Side-chain replacements in a minibinder against an archaeal endonuclease III

The target is an archaeal endonuclease III, a DNA repair enzyme, and the sequence used may cover just one domain. The site is a mostly helical surface that mixes small and hydrophobic side chains with charged ones.

Target sequence: MDAGRVCEILNRLSKEYTRGAYPGRNSEGLNPEWPADSFHVLIATILSQRTKDDNTRRASDSLFWRFGTMEAIACADPEEVAELVRPAGFPRQKSKAIVDCCRIIIDDYGGEVPSDTDVLVTLPMVGRKTAACVRSYAMDIPSVCVDTHVHRISNLMGLVSTKTPEQTEMELMRITPEERWSDINRYLVRHGQVVCLPNRPRCHLCVVRDLCDHGRSVLRRVHPNHS

Starting design, an 87-residue minibinder: MEELLIKLMYEFRRSMPKGSEKILKEAMKKLFELYDELKETSDKEEKKKIVKEAIKIMEEIMKEEGVKPDEKLKETMKKLKEEIEKL

Here is the predicted structure of the unmutated complex.
Amino acid sequence: MDAGRVCEILNRLSKEYTRGAYPGRNSEGLNPEWPADSFHVLIATILSQRTKDDNTRRASDSLFWRFGTMEAIACADPEEVAELVRPAGFPRQKSKAIVDCCRIIIDDYGGEVPSDTDVLVTLPMVGRKTAACVRSYAMDIPSVCVDTHVHRISNLMGLVSTKTPEQTEMELMRITPEERWSDINRYLVRHGQVVCLPNRPRCHLCVVRDLCDHGRSVLRRVHPNHS
Amino acid sequence: MEELLIKLMYEFRRSMPKGSEKILKEAMKKLFELYDELKETSDKEEKKKIVKEAIKIMEEIMKEEGVKPDEKLKETMKKLKEEIEKL
Repeated sequence: MDAGRVCEILNRLSKEYTRGAYPGRNSEGLNPEWPADSFHVLIATILSQRTKDDNTRRASDSLFWRFGTMEAIACADPEEVAELVRPAGFPRQKSKAIVDCCRIIIDDYGGEVPSDTDVLVTLPMVGRKTAACVRSYAMDIPSVCVDTHVHRISNLMGLVSTKTPEQTEMELMRITPEERWSDINRYLVRHGQVVCLPNRPRCHLCVVRDLCDHGRSVLRRVHPNHS
Repeated sequence: MEELLIKLMYEFRRSMPKGSEKILKEAMKKLFELYDELKETSDKEEKKKIVKEAIKIMEEIMKEEGVKPDEKLKETMKKLKEEIEKL
């Protein structure tokens, strides 16, 4: 029922946030100078967890300049990696996870990042969100990556009525054409960072407020008193 | 050459027994210095010297720690030694 509404929302948001930029593949804290392959995207996505995009870029740049291959990271001392990725939040936990991921992938998967979600989530600090991002951005496998922005905004808009990110993922997959699944995170995360803020959505700036249940209710409160 | 050296370094690191963490940390520091130098060096004779020294360090430590190289390490070592001789 909402497939047309979801697509129209994504179409409008795509004009606001990606004009003249790379496809979302390289915009999530990974410097375009680095390949957008599964290795680089996996590491950058781990670094991005609870971290601003600018800090993710600084951390991933520092790491890839020093240890530019999976094998080099697998050889590295986690404490040295932690120093390099210090701009990211939780650098000690992330450094150990990154080194361990590289070792596991080399030892158990022949140096190839697995594409199967159930396998990916066995890697340290790789949950369903990270797995979806890697699959979508590096492997061109359509995936719905649900973070706190996607979960909150999709509920606020009335596209879903869910309590968990897993339920949100399933519902968004049901109502969204498969070829648009990767666009959901790409645009809703940016929207949540600049317009649809967690504390106070800026509905007066929102280009999709007429397609949003919350935005329509705010619009009615503003307009009833035309003076 | 650089790809074979870093691969060999990982196989070496993986082969080291429990309790060798201090020796391994010191070895990996020296090996990374050589690896970094190899990446910046274009002279073929200097490349040979760097790689031969890295191999020597790994072989000496494996002997001292009683490590028997696995088949992957032997194969990588052989390929790297062959690449040196072709320079």

All structures and binding effects described here are computed, and nothing has been measured. Each step modifies the best design so far and is compared with it. Replacements are always in the binder, and they are carried forward only where stated.

Step 1 is S42->E + K49->R. S42 lies in a loop and K49 in helix 3, and neither is in lasting contact with the target. The variant ranks higher, and both replacements are carried forward. E42 and R49 do not engage the target either, so the contacts leave the gain unexplained.

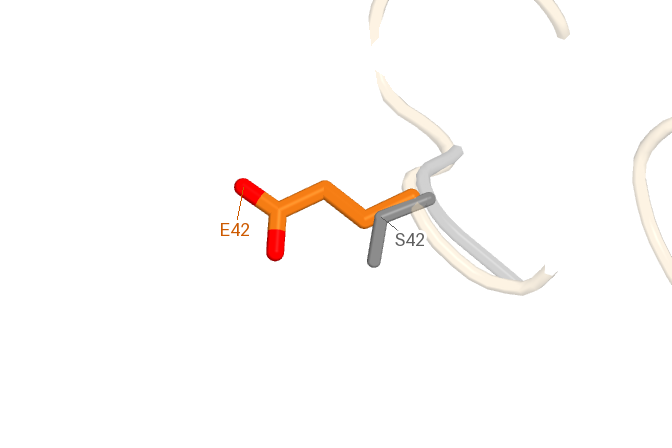
S42->E, with the old side chain gray and the new one orange; target residues, blue in close-ups, are too distant to appear here. Throughout, dashed lines are the polar contacts of just the one model drawn; only those that persist from model to model count as bonds in the text.

Step 2 tries Y10->F + K25->N. Y10, in helix 1, rests against target A74, C75, R103, I106 and D107 and hydrogen-bonds to that aspartate, while K25 in helix 2 grazes target D77. The result is a far poorer predicted binder, with no reliable placement on the target. Phenylalanine keeps the ring but lacks the hydroxyl, so the lost hydrogen bond is a likely cause, although N25 may contribute.

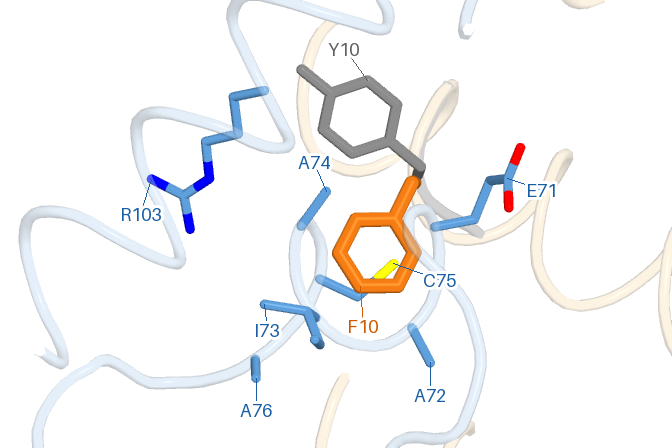
Y10->F overlaid on the earlier pose, near target A74, C75 and R103.

Step 3 alters helix 2 with M28->L + F32->M + D36->Y. M28 touches target C75, F32 lies against target F67 and C75, and D36 forms a salt bridge with target R66. This combination ranks much lower, and its binding position is uncertain. It probably suffers from reshaping the hydrophobic face while also removing a charge pair.

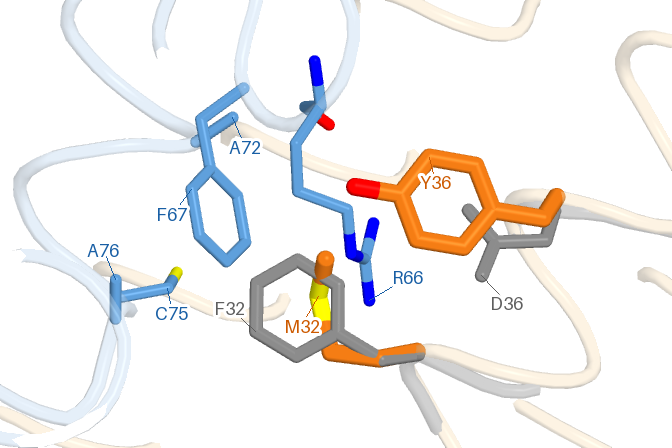
F32->M + D36->Y overlaid on the earlier pose, beside target R66, F67 and C75.

Step 4 makes I6->R + R13->K in helix 1. I6 contacts target E71 and A72, and R13 contacts target C75 close to the positive target R103. Predicted binding is far poorer, and no dependable pose emerges. Arginine may be a poor substitute for compact, nonpolar isoleucine, and lysine retains the like charge at position 13.

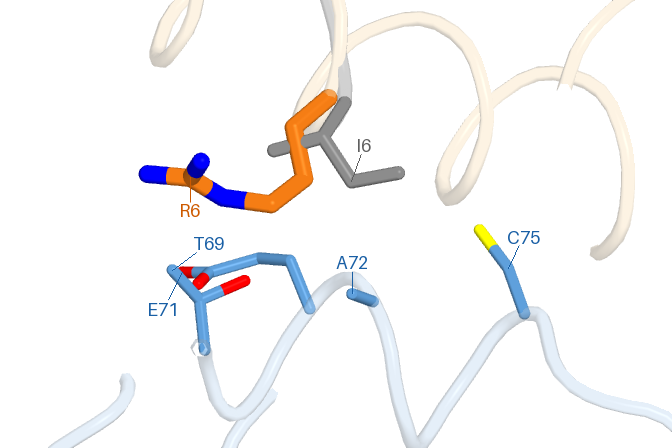
I6->R overlaid on the earlier pose, near target E71 and A72.

Step 5 pairs R13->L + R14->N, changing the arginine on target C75 and its helix 1 neighbour, which forms a salt bridge with target D107. The pair ranks far lower. The binder is modelled in a different position, with L13 against target P142 and M173 and making a backbone hydrogen bond to target R135, and N14 hydrogen-bonded to target T117. The move suggests that the replaced side chains help hold the original arrangement.

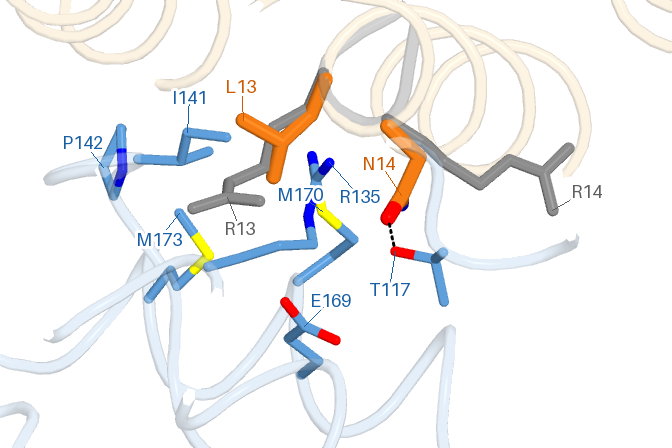
R13->L + R14->N near target T117, R135, P142 and M173, with the old binder overlaid on the new pose.

Step 6 is R13->Y + K39->Y + K52->E. R13 touches target C75 and sits near target R103, K39 in helix 2 is near another like charge, target R66, and K52 in helix 3 has no regular partner on the target. The variant is a better predicted binder, and all three replacements are kept. Y13 lies against target C75 and R103 and hydrogen-bonds to the arginine, and binder F32 gains contact with target A76. Y39 and E52 make no lasting contact. Trading repulsion for ring packing and a hydrogen bond plausibly helps, but the three effects are not separated.

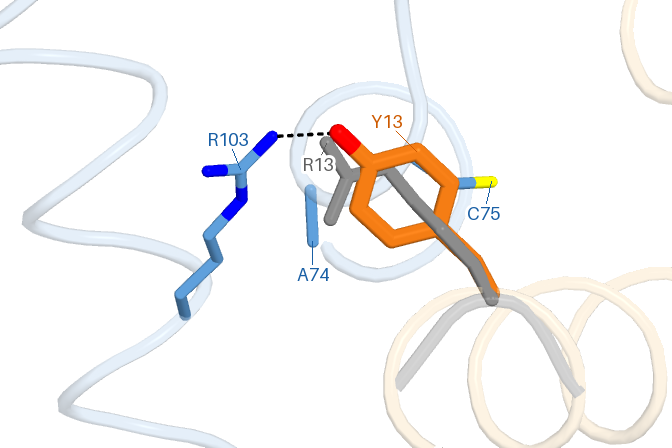
R13->Y with target A74, C75 and R103.

Step 7 introduces I6->H + Y10->R, where I6 meets target E71 and A72 and Y10 hydrogen-bonds to target D107. The design ranks much lower and cannot be placed with confidence. Arginine could in principle pair with the aspartate, but it probably cannot reproduce the broad packing of the tyrosine ring, and histidine makes position 6 more polar.

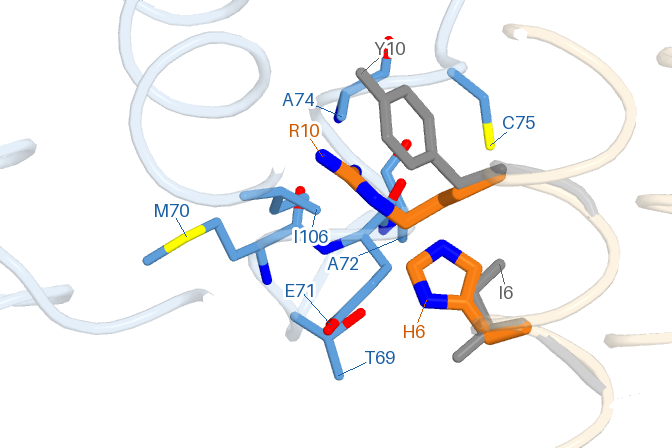
I6->H + Y10->R overlaid on the earlier pose, near target E71, A72, C75 and I106.

Step 8 tests K7->N + Y13->I. K7, in helix 1, leans on target E71, and Y13 on target C75 and R103. A much poorer predicted binder results, without a well-defined pose. Isoleucine has no side-chain group to hydrogen-bond with target R103, and asparagine may be too short to reach target E71.

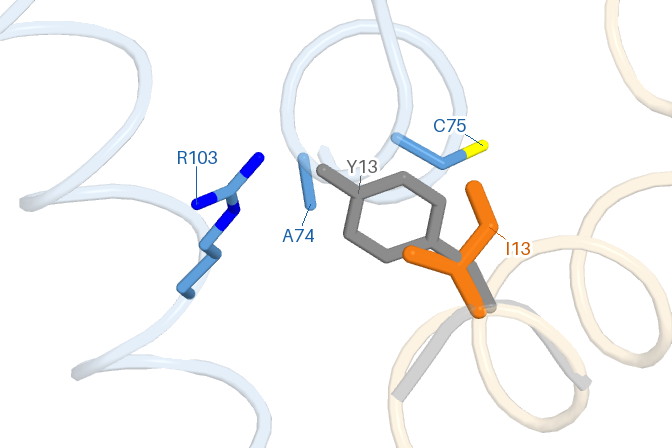
Y13->I overlaid on the earlier pose, with target A74, C75 and R103.

Step 9 combines Y10->K + K25->N + K68->V. Y10 spans the patch around target C75 and I106, K25 brushes target D77, and the loop residue K68 has no stable contact. The variant ranks far lower, its placement unresolved. Loss of the ring is the likeliest reason, since the other two positions contribute little contact.

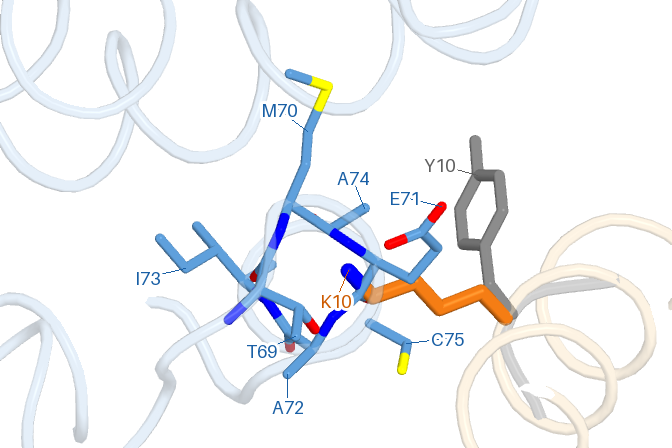
Y10->K overlaid on the earlier pose, near target E71, A74 and C75.

Step 10 is I6->K + Y13->Q + F32->M. I6 contacts target E71 and A72, Y13 contacts target C75 and R103, and F32 covers target F67, A72, C75 and A76. Predicted binding is much poorer, and the new contacts cannot be assigned reliably. Three flexible side chains probably fit this surface less well than a branched one and two rings.

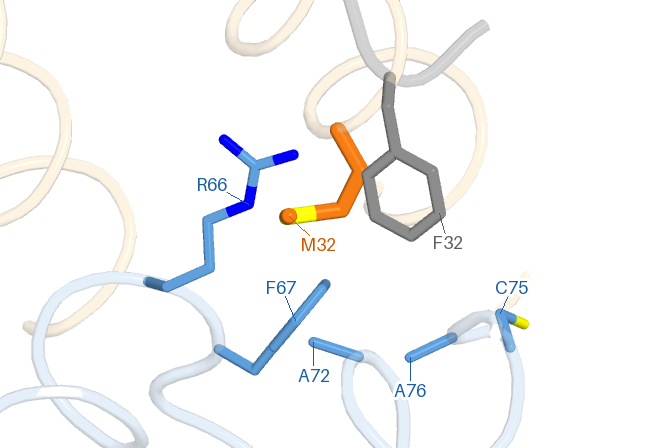
F32->M with target F67, A72, C75 and A76.

Step 11 makes I6->P + K25->F + F32->Y. I6 and F32 both touch target A72, among other residues, and K25 only skims target D77. The design falls far lower in the ranking and has no settled pose. Proline may distort helix 1, and the added hydroxyl at position 32 may be unwelcome among nonpolar neighbours.

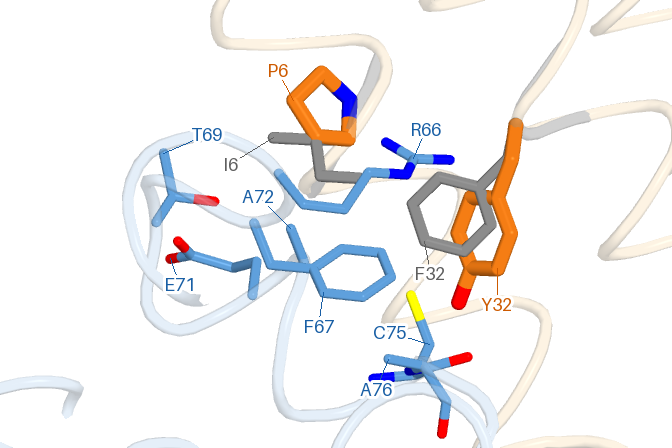
I6->P + F32->Y overlaid on the earlier pose, near target F67, E71, A72 and C75.

Step 12 changes helix 1 with I6->V + Y10->H + Y13->F. I6 sits on target E71 and A72, while Y10 and Y13 hydrogen-bond to target D107 and R103, respectively. The variant is a far poorer predicted binder, with no trustworthy placement. Each replacement is chemically modest, but together they shorten one side chain and remove both hydroxyls, which may be more than the interface tolerates.

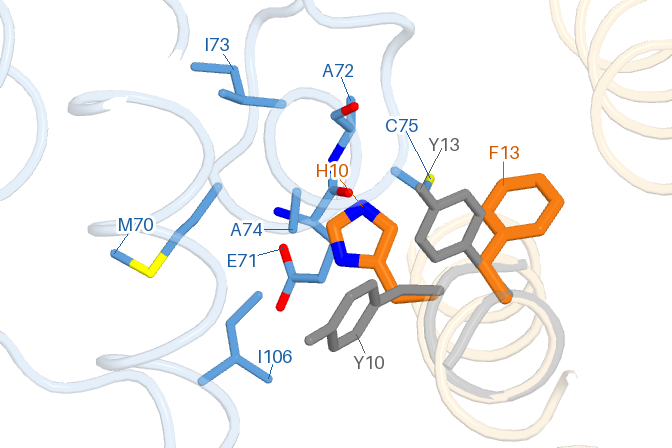
Y10->H + Y13->F overlaid on the earlier pose, near target A74, C75 and I106.

Step 13 tries K7->R + M9->V + F32->V. K7 contacts target E71, M9 in helix 1 just reaches target C75, and F32 rests on target F67, A72, C75 and A76. This design ranks much lower. V9 and I6 now lie against target C75, but Y13 loses that contact, R7 only grazes target E71, and V32 scarcely reaches target R66, F67 and C75. Valine appears too small to fill the space of the ring, though the other replacements may share in the loss.

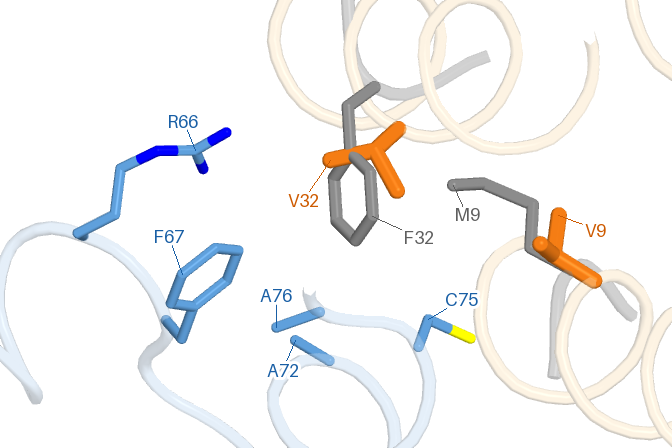
M9->V + F32->V with target R66, F67, A72, C75 and A76.

Step 14 is Y10->K + S20->I + R49->K. Y10 engages the patch around target I106 and D107, whereas S20 in a loop and R49 in helix 3 have no persistent contact. The outcome is a far poorer predicted binder of uncertain pose. Y10->K is the only replacement shared with step 9, which strengthens the inference that lysine cannot stand in for this tyrosine.

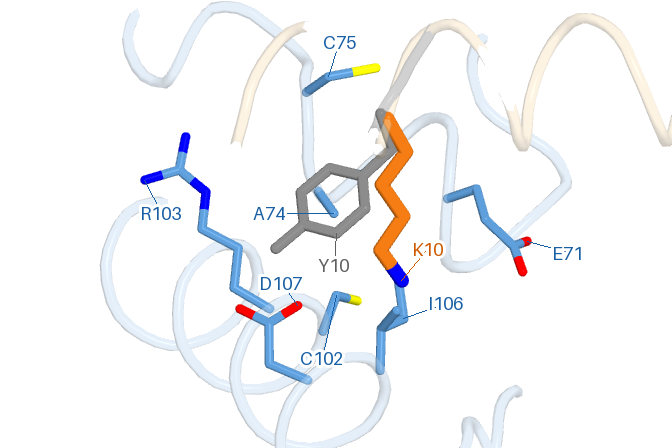
Y10->K overlaid on the earlier pose, with target C75, R103, I106 and D107.

Step 15 pairs Y13->F + R14->M. Y13 hydrogen-bonds to target R103, and R14 pairs with target D107. The variant ranks much lower and lacks a convincing pose. The new side chains keep much of the bulk but can form neither polar link, suggesting that packing alone is insufficient here.

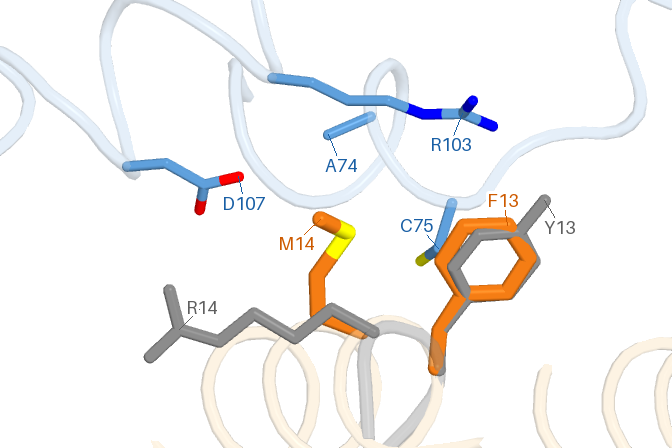
Y13->F + R14->M overlaid on the earlier pose, beside target C75, R103 and D107.

Step 16 introduces K7->I + Y10->D, at the lysine on target E71 and the tyrosine bonded to target D107. Predicted binding is far poorer, and the binder's position is unclear. Aspartate gives up the ring and would put a negative charge near target D107, both probably unfavourable.

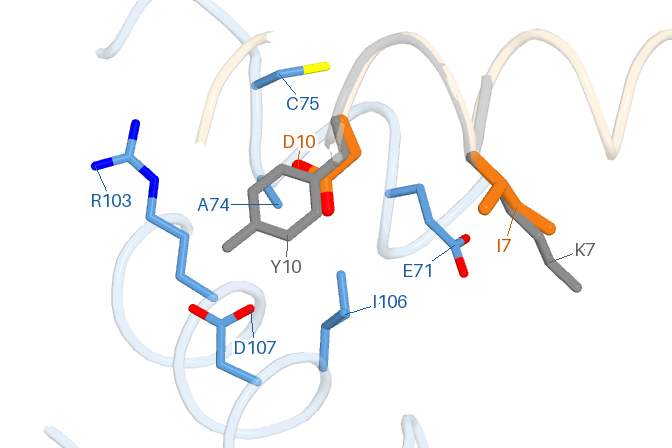
K7->I + Y10->D overlaid on the earlier pose, with target E71, I106 and D107.

Step 17 combines I6->E + K7->Y + Y10->T. I6 and K7 both touch target E71, and Y10 lies across target A74, C75 and their neighbours. The design ranks far lower, with no reliable arrangement. Glutamate may be repelled by target E71, and threonine is probably too short to cover the tyrosine's patch.

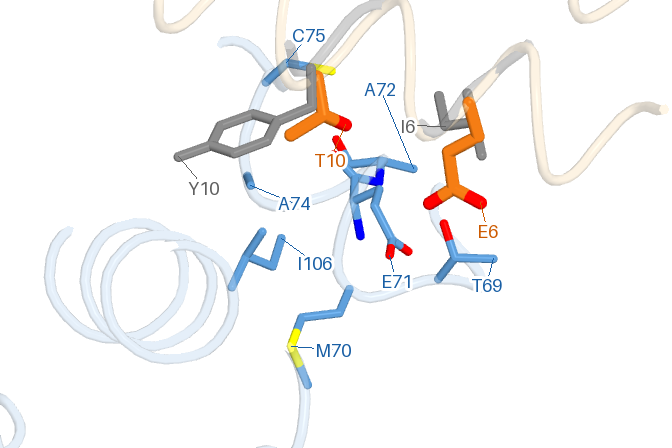
I6->E + Y10->T overlaid on the earlier pose, near target E71, A72, C75 and I106.

Step 18 is E11->L + Y39->K, the latter restoring the starting residue. Neither E11 in helix 1 nor Y39 in helix 2 makes lasting contact with the target. The variant ranks higher, and both replacements are kept. L11 and K39 also lack stable contacts, so the interface does not explain the gain. The result does suggest that Y39 is not essential to the improvement in step 6.

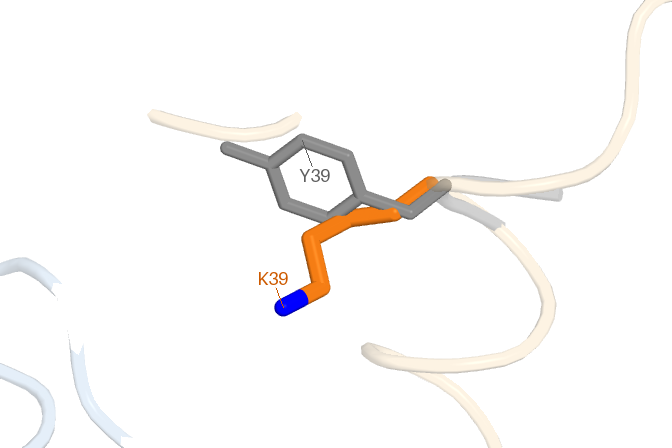
Y39->K, with no target residue near enough to be drawn.

The best design overall comes from step 18 and is a far better predicted binder than the start, with a confidently modelled interface. It differs from the start by E11->L + R13->Y + S42->E + K49->R + K52->E.

Final sequence: MEELLIKLMYLFYRSMPKGSEKILKEAMKKLFELYDELKETEDKEEKKRIVEEAIKIMEEIMKEEGVKPDEKLKETMKKLKEEIEKL

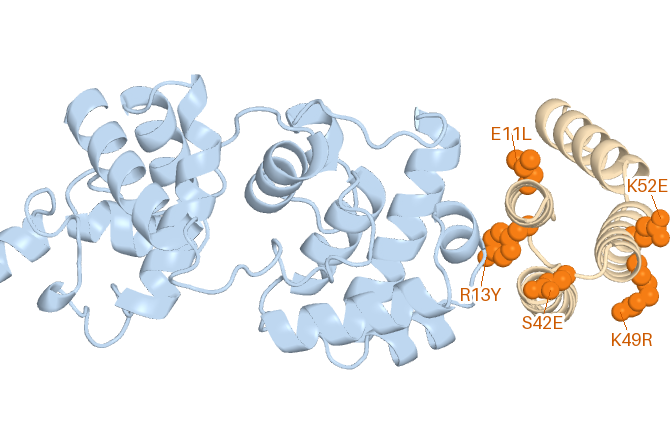
The whole final complex, with the target pale blue, the binder pale orange and side chains that differ from the start as orange spheres.

Against this target, the predictions favor aromatic and hydrophobic packing around target C75, flanked by matched polar groups. On binder helix 1, they favor tyrosine at position 10, packing broadly and hydrogen-bonding to target D107, and tyrosine at position 13, packing and hydrogen-bonding at target R103. I6 supplies a nonpolar branched side chain for target E71 and A72, K7 lies along target E71, and R14 offers a positive charge to target D107. On helix 2, the favored set is M28 against target C75, the large nonpolar ring of F32 over target F67, A72, C75 and A76, and the acidic D36 opposite target R66.

The predictions disfavor variants that remove the ring or hydroxyl of either tyrosine, put a charge or proline at position 6, shrink F32 or add a hydroxyl to it, or give up either salt bridge. A positive side chain beside target R103 also appears best avoided. Because every step changes several residues, these preferences are inferred from combinations, and the share of any single replacement remains uncertain.